Fitting a minibinder to a bacterial oxidoreductase

A surface that mixes greasy side chains, arginines and loop backbone sets a binder an awkward problem. Covering nonpolar groups is favorable, but any charge or hydrogen-bonding group covered along with them loses its water and needs a new partner. The target here, an NAD(P)H-dependent oxidoreductase from Actinomycetota, presented such a surface. All structures and binding effects below were predicted from computer models of the interface, and none was measured.

The target sequence was: MRRDVNLRVAGIAGSLRVDSYNRALLAACVELAPTALTIEPFDLREVPLYDRDLEDEGFPEAVTALRSAIATADGLLIVTPETNAGLPAVTKNAVDWASRRPVPTPLDGKPALVMGATPGRLGTALAQAQLRGSLAHAGAIVLPRPQVFISAAGEKLVDGVLVDDETRERVAAALAAFAAFVVRLGPEGSP

The starting binder, a helical protein of 63 residues, was: MSEEAVKEIARAYMNGQITENQLIAAVRKLLKEDPDYENVDKMTDDEIADIFVDHFEKLGGTL

Predicted starting complex, target first:
Amino acid sequence: MRRDVNLRVAGIAGSLRVDSYNRALLAACVELAPTALTIEPFDLREVPLYDRDLEDEGFPEAVTALRSAIATADGLLIVTPETNAGLPAVTKNAVDWASRRPVPTPLDGKPALVMGATPGRLGTALAQAQLRGSLAHAGAIVLPRPQVFISAAGEKLVDGVLVDDETRERVAAALAAFAAFVVRLGPEGSP
Amino acid sequence: MSEEAVKEIARAYMNGQITENQLIAAVRKLLKEDPDYENVDKMTDDEIADIFVDHFEKLGGTL
Repeated sequence: MRRDVNLRVAGIAGSLRVDSYNRALLAACVELAPTALTIEPFDLREVPLYDRDLEDEGFPEAVTALRSAIATADGLLIVTPETNAGLPAVTKNAVDWASRRPVPTPLDGKPALVMGATPGRLGTALAQAQLRGSLAHAGAIVLPRPQVFISAAGEKLVDGVLVDDETRERVAAALAAFAAFVVRLGPEGSP
Repeated sequence: MSEEAVKEIARAYMNGQITENQLIAAVRKLLKEDPDYENVDKMTDDEIADIFVDHFEKLGGTL
């Protein structure tokens, strides 16, 4: 490698529950990230529901912190559950706040990676599709491949730890691909 | 199972036109016709769903 690269990635789990599979997945991503990539989790608990009146009064402190965490990062990782066949409110809310003016917004041109874990089937595929659409509309650049759909999370994420070797390999591969993607979109990667 | 069939099923599911159970039934029907798969009637719904997800991931997960 011609020089050491240390990419900082803001990591968001789309769940507030302490025992969430997606918070455990985010922790696994922190562990499995390649040496060049550091994931810094951001907790959404204090981020209020989007409200234009709040925006007009000045961003709440937690919103300013969220927006700064994304804006200063080289990339954004969102790991999302799926509720009612879609993107959970807490996940969408984070995107909504991060998309607000002034331009450039924290999401404009931001490389993004999405994943998800569910105790059920189909690995949060519907939630991820909606999230990709919202991120792209907001100006983020979402890694198209590989995609990670983790089913049967109760067998794979045990006591907050990703224990399934095949799933660990898939997550690690996606993070490695994401690191390369971020480099490609950065100043040295752009023609 | 053909790339076109995977995409059609995924699109129908993501557009809300079929349920998860209907997706699994459609995939099972396609796998019964696929020479690469044997004993599909004995596969669980979870196994059928896993096969679909694997194919969809290999396509990049996009419609």

This binder could not be placed on the target with confidence. Each mutant was built on the best design so far and compared with it, and all mutations refer to the binder.

In simulations of the complex, the E20D and V53W mutant was predicted to bind less favorably than the starting design. It shortened an acid in helix 2 and put a large aromatic ring in helix 3. Neither design had a dependable placement, so no contacts could explain the drop, and both mutations were discarded.

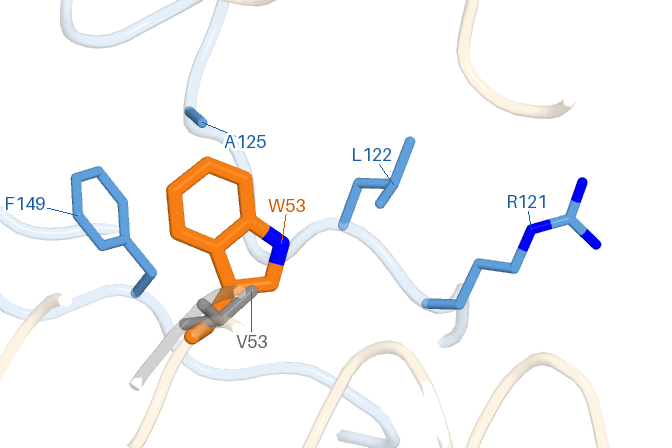
V53W near target R121, L122, A125 and F149, with the old side chain in gray, the new one in orange and target residues in blue. Dashes in these pictures mark polar contacts in a single prediction; the text goes by what most predictions agree on, which may be fewer bonds.

Within the binder, D41E left the predicted affinity about where it was. This loop residue kept its charge and grew by one methylene. The placement stayed uncertain, and D41 was retained.

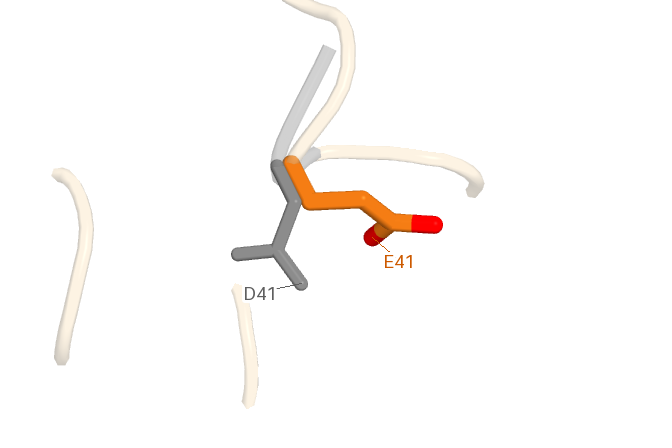
D41E, with no target residue close enough to be drawn.

With D45E and V53I, predicted binding came out about equal to that of the starting design. Both mutations slightly enlarged a side chain in helix 3 without changing its character. No reliable complex emerged, and neither was kept.

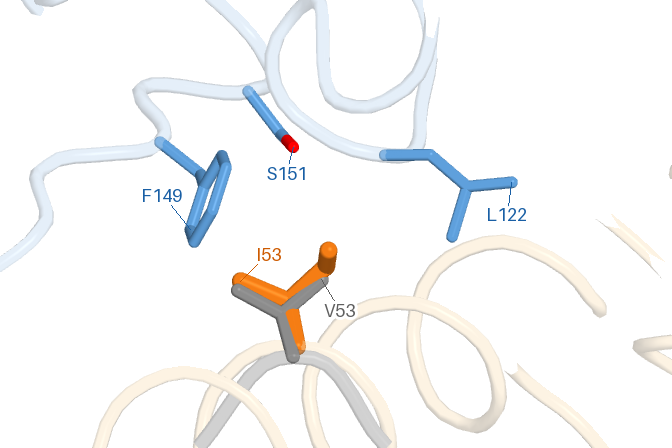
V53I near target L122, F149 and S151.

The pair M14R and N21D pushed predicted binding upward. The binder now took up a defined position, with D21 in helix 2 forming a salt bridge to target R121, while R14 in helix 1 only grazed target A85 and L126. Replacing a neutral amide with a carboxylate opposite an arginine plausibly helped anchor the binder, although the two mutations were not tested separately. Both were carried forward.

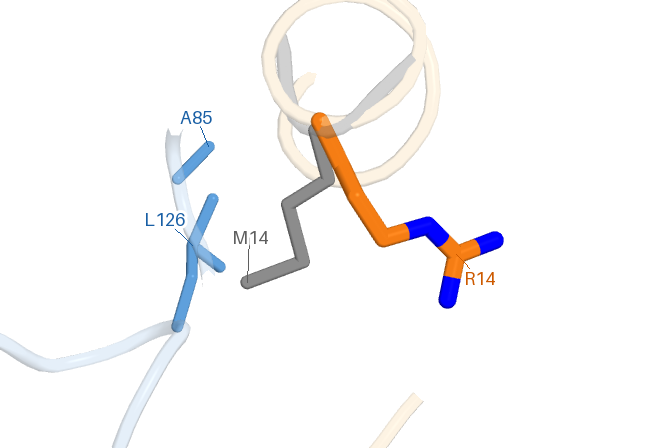
M14R near target A85 and L126, with the old binder laid onto the new pose.

When Y13F was introduced, the modelled complex was weaker. Y13, in helix 1, had rested against target A85, L122 and L126, and with phenylalanine the binder's placement became uncertain again. Only a hydroxyl had been removed, so a polar tip may have mattered here, but the contacts showed no hydrogen bond to account for it. Y13 stayed.

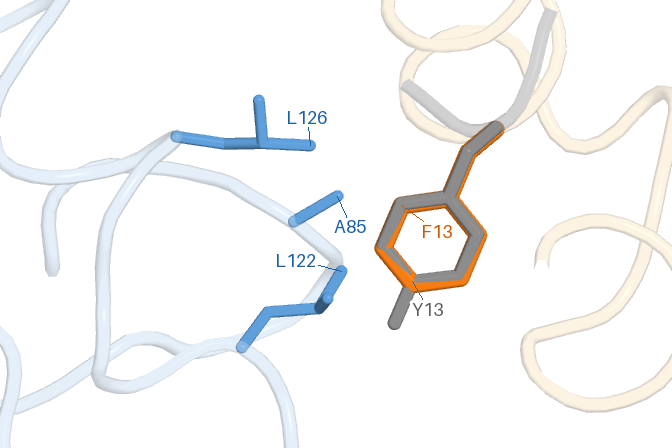
Y13F near target A85, L122 and L126.

In simulations, the Y13K and G61Y mutant was predicted to bind less favorably than the best design so far. It exchanged the ring at 13 for a flexible, charged chain and put a bulky ring on a loop glycine that had lightly brushed target A129, R132 and Q147. Either could have unsettled the complex, which was no longer modelled reliably, and neither was adopted.

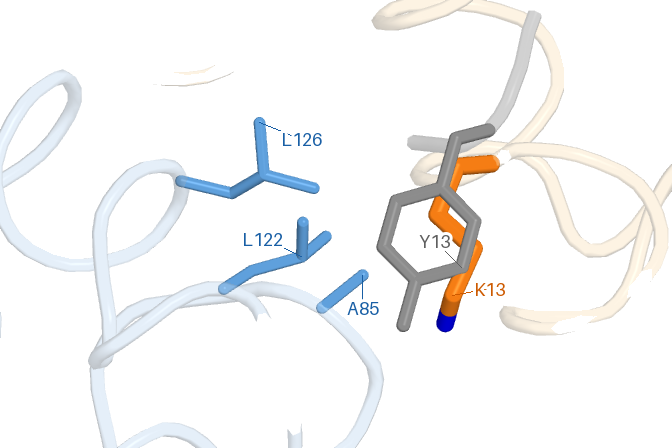
Y13K near target A85, L122 and L126.

Together, K58E and L59K decreased the binder's predicted affinity. In helix 3, K58 had hydrogen-bonded through its backbone to target R145, while L59 had no lasting contact with the target. Glutamate offers the same backbone groups, so the old contacts did not readily explain the drop or the loss of a defined position. The pair was dropped.

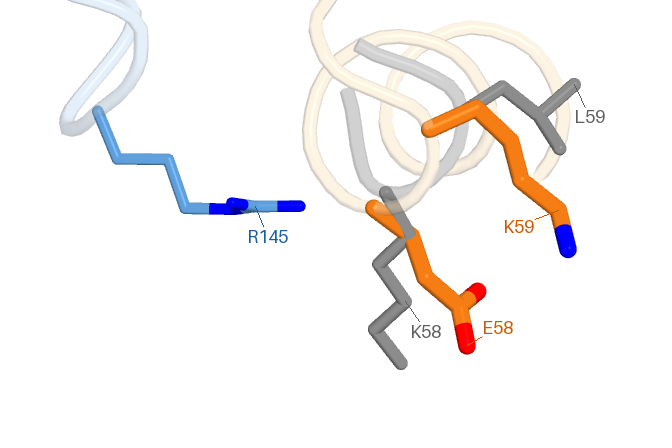
K58E and L59K near target R145.

With V53G, predicted binding came out far weaker than for the best design so far. V53 had sat against target L122 and F149, and without its side chain the binder had no trustworthy placement. Glycine probably left those greasy residues uncovered, and its flexibility may also have loosened helix 3. Valine was retained.

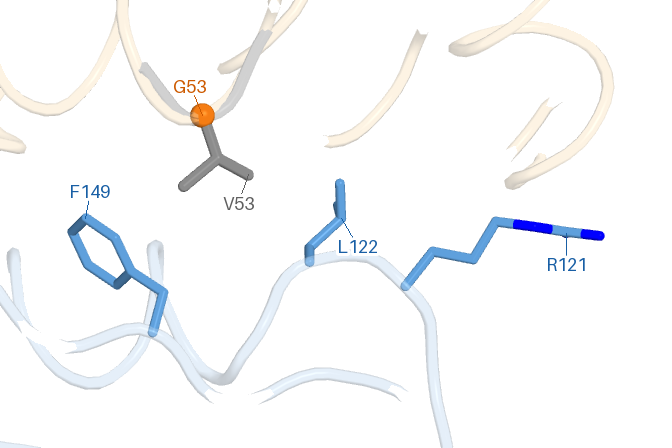
V53G near target R121, L122 and F149, with the mutant laid onto the earlier design's pose.

The combination of V6A and E57D pushed predicted binding downward. V6, in helix 1, had made no persistent target contact, but E57, in helix 3, had hydrogen-bonded to the backbone of target Q147 and lain against Q147 and F149. Aspartate may have been too short to do the same, or alanine may have weakened the binder's own fold. The placement became doubtful, and both were set aside.

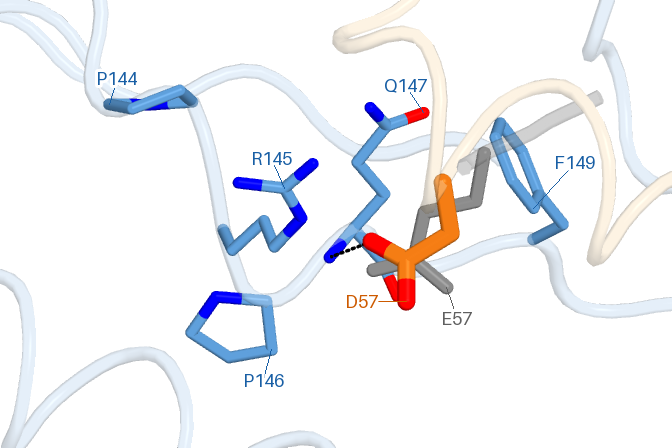
E57D near target R145, P146, Q147 and F149.

When V53I and G60P were introduced, the modelled complex was weaker. V53 had touched target L122 and F149, and G60, in the loop after helix 3, had made a backbone hydrogen bond to target Q147. The mutant did not settle into a clear position. Proline has no amide hydrogen and restricts the backbone, making it a reasonable suspect, but isoleucine could have contributed. Neither was kept.

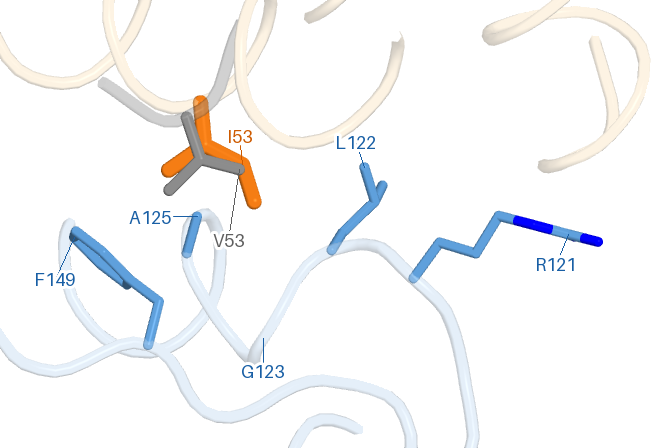
V53I near target R121, L122, A125 and F149.

In simulations, the D50N and G60R mutant was predicted to bind less favorably than the best design so far, which remained unchanged. D50, in helix 3, had only skimmed target S151, whereas G60 had made the backbone bond to target Q147. Arginine may have crowded that close approach, and both mutations made the binder more positive toward an arginine-rich site. With the placement uncertain, these remained guesses.

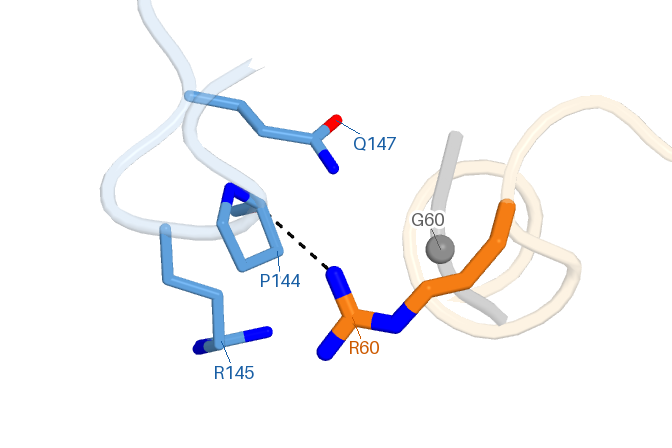
G60R near target P144, R145 and Q147.

Within the binder, R14L and L59M decreased the predicted affinity. R14 had made only glancing contact with target A85 and L126, and L59 none that lasted. Such slight contacts did not explain why the complex became poorly defined. Both mutations were discarded.

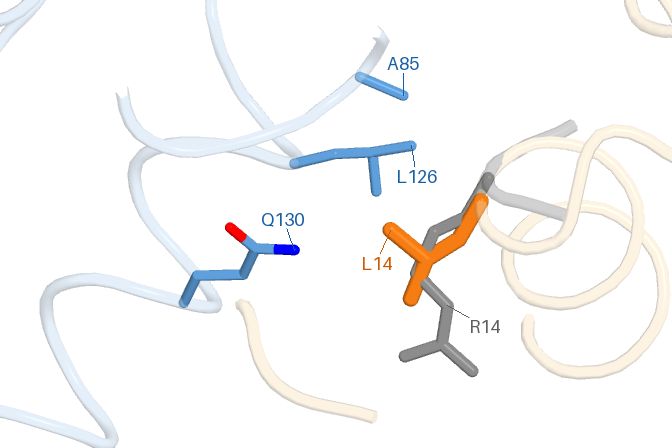
R14L near target A85, L126 and Q130.

With V53L, predicted binding came out far stronger than for the best design so far. L53 lay against the same target residues as valine had, L122 and F149, so the gain probably came from a closer fit. Leucine branches one carbon farther from the backbone, reaches farther and suits a helix better than valine. The mutation was carried forward.

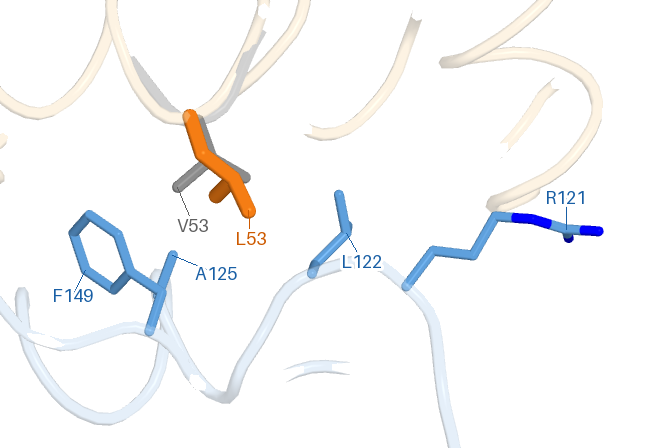
V53L near target R121, L122, A125 and F149.

Y13R and L59A together pushed predicted binding upward. R13 kept tyrosine's contact with target L126 but gave up A85 and L122, and binder F56 lost its contact with target L126. A59, like the leucine before it, had no regular partner on the target. Arginine's aliphatic stem can lie against a leucine, but the lost contacts left the gain unexplained, and neither mutation could be credited alone. Both joined the best design so far.

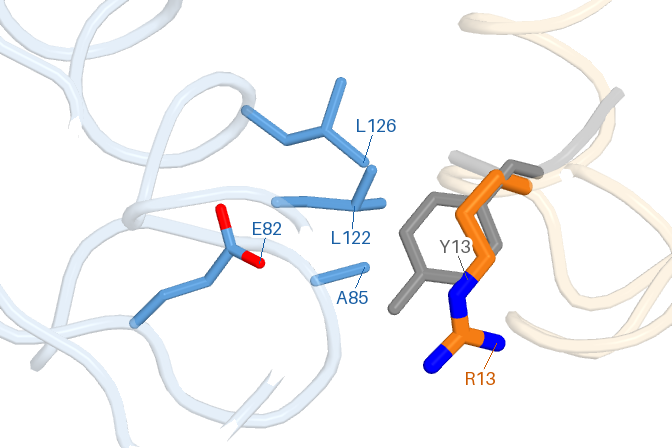
Y13R near target E82, A85, L122 and L126.

When A49L and E57R were introduced, the modelled complex was far weaker. In helix 3, the small A49 had nestled against target R121, and E57 had touched target Q147 and hydrogen-bonded to its backbone. Leucine may have crowded R121, while arginine replaced a hydrogen-bond acceptor with a donor of opposite charge. The binder lost its defined position, and the pair was rejected.

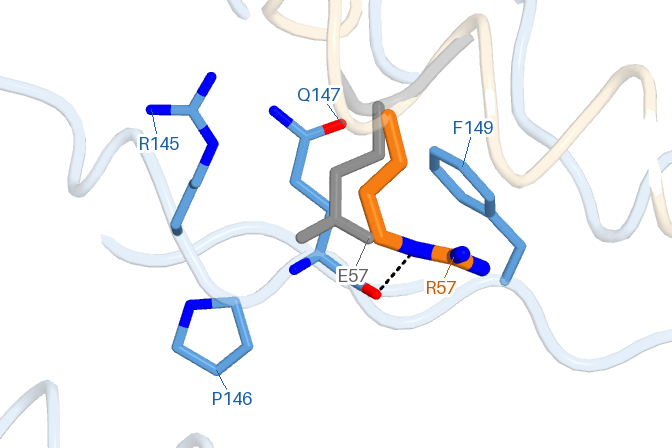
E57R near target R145, P146, Q147 and F149.

In simulations, the G60Q mutant was predicted to bind far less favorably than the best design so far. The backbone hydrogen bond to target Q147 disappeared, and glutamine merely brushed target A129 and Q147. Binder F56 regained contact with target L126, but that did not compensate. The loop probably needed glycine's small size or backbone freedom, which would also fit the earlier proline and arginine mutants. G60 stayed.

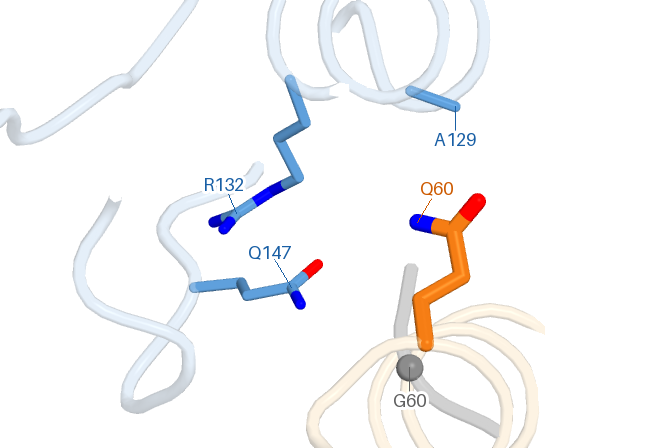
G60Q near target A129, R132 and Q147.

Within the binder, the reversal L53V decreased the predicted affinity. Valine still reached target L122 and F149, but binder E20 lost its contact with target L122. This suggested that the longer leucine also helped seat neighboring parts of the interface, and L53 was retained.

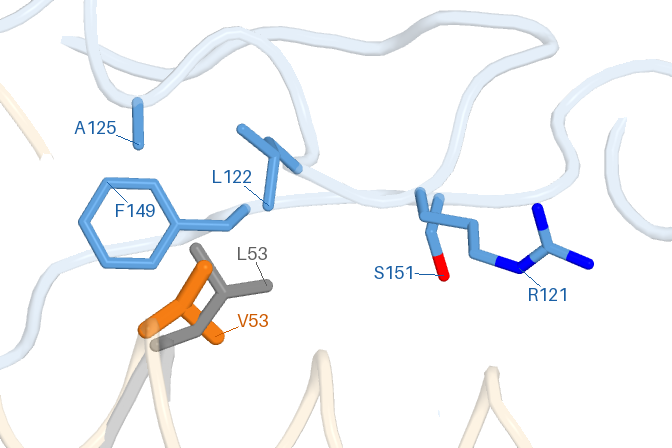
L53V near target R121, L122, A125, F149 and S151.

The best design overall carried Y13R, M14R, N21D, V53L and L59A. It was predicted to bind far better than the start, with a confidently modelled interface.

Its sequence was: MSEEAVKEIARARRNGQITEDQLIAAVRKLLKEDPDYENVDKMTDDEIADIFLDHFEKAGGTL

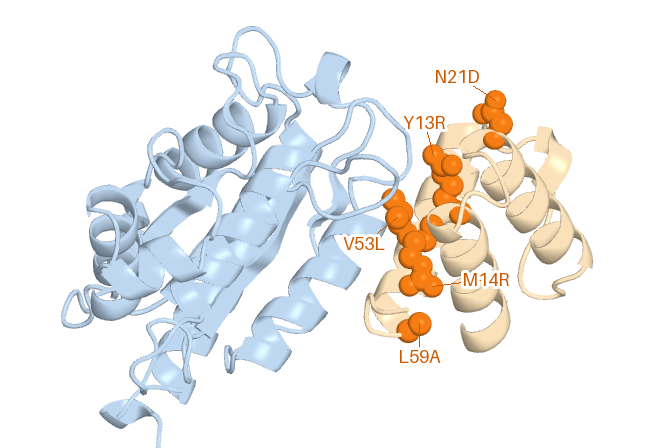
The final complex, with the target in pale blue, the binder in pale orange and side chains that differ from the start as orange spheres.

For this target, the predictions favor a binder that offers acids to R121 and nonpolar cover to the patch beside it. In the final model, binder D21, D45 and D46 formed salt bridges with target R121, E20 hydrogen-bonded to its backbone, and I24 and the small A49 lay against it. Binder L23, F52 and L53 covered target L122, with L53 also reaching F149. Binder F56 met target A125 and A129, while R13 and L63 met target L126. Farther along, binder E57 and the backbone of K58 and G60 hydrogen-bonded to target Q147 and R145. Many of these positions were never varied alone, so their roles rest largely on the model.

The clearest predicted preferences are leucine at binder position 53 and glycine at 60. The predictions argue against shrinking 53 or adding a side chain at 60 and, less firmly because those mutations came in pairs, against adding bulk at 49 or shortening or reversing the acid at 57.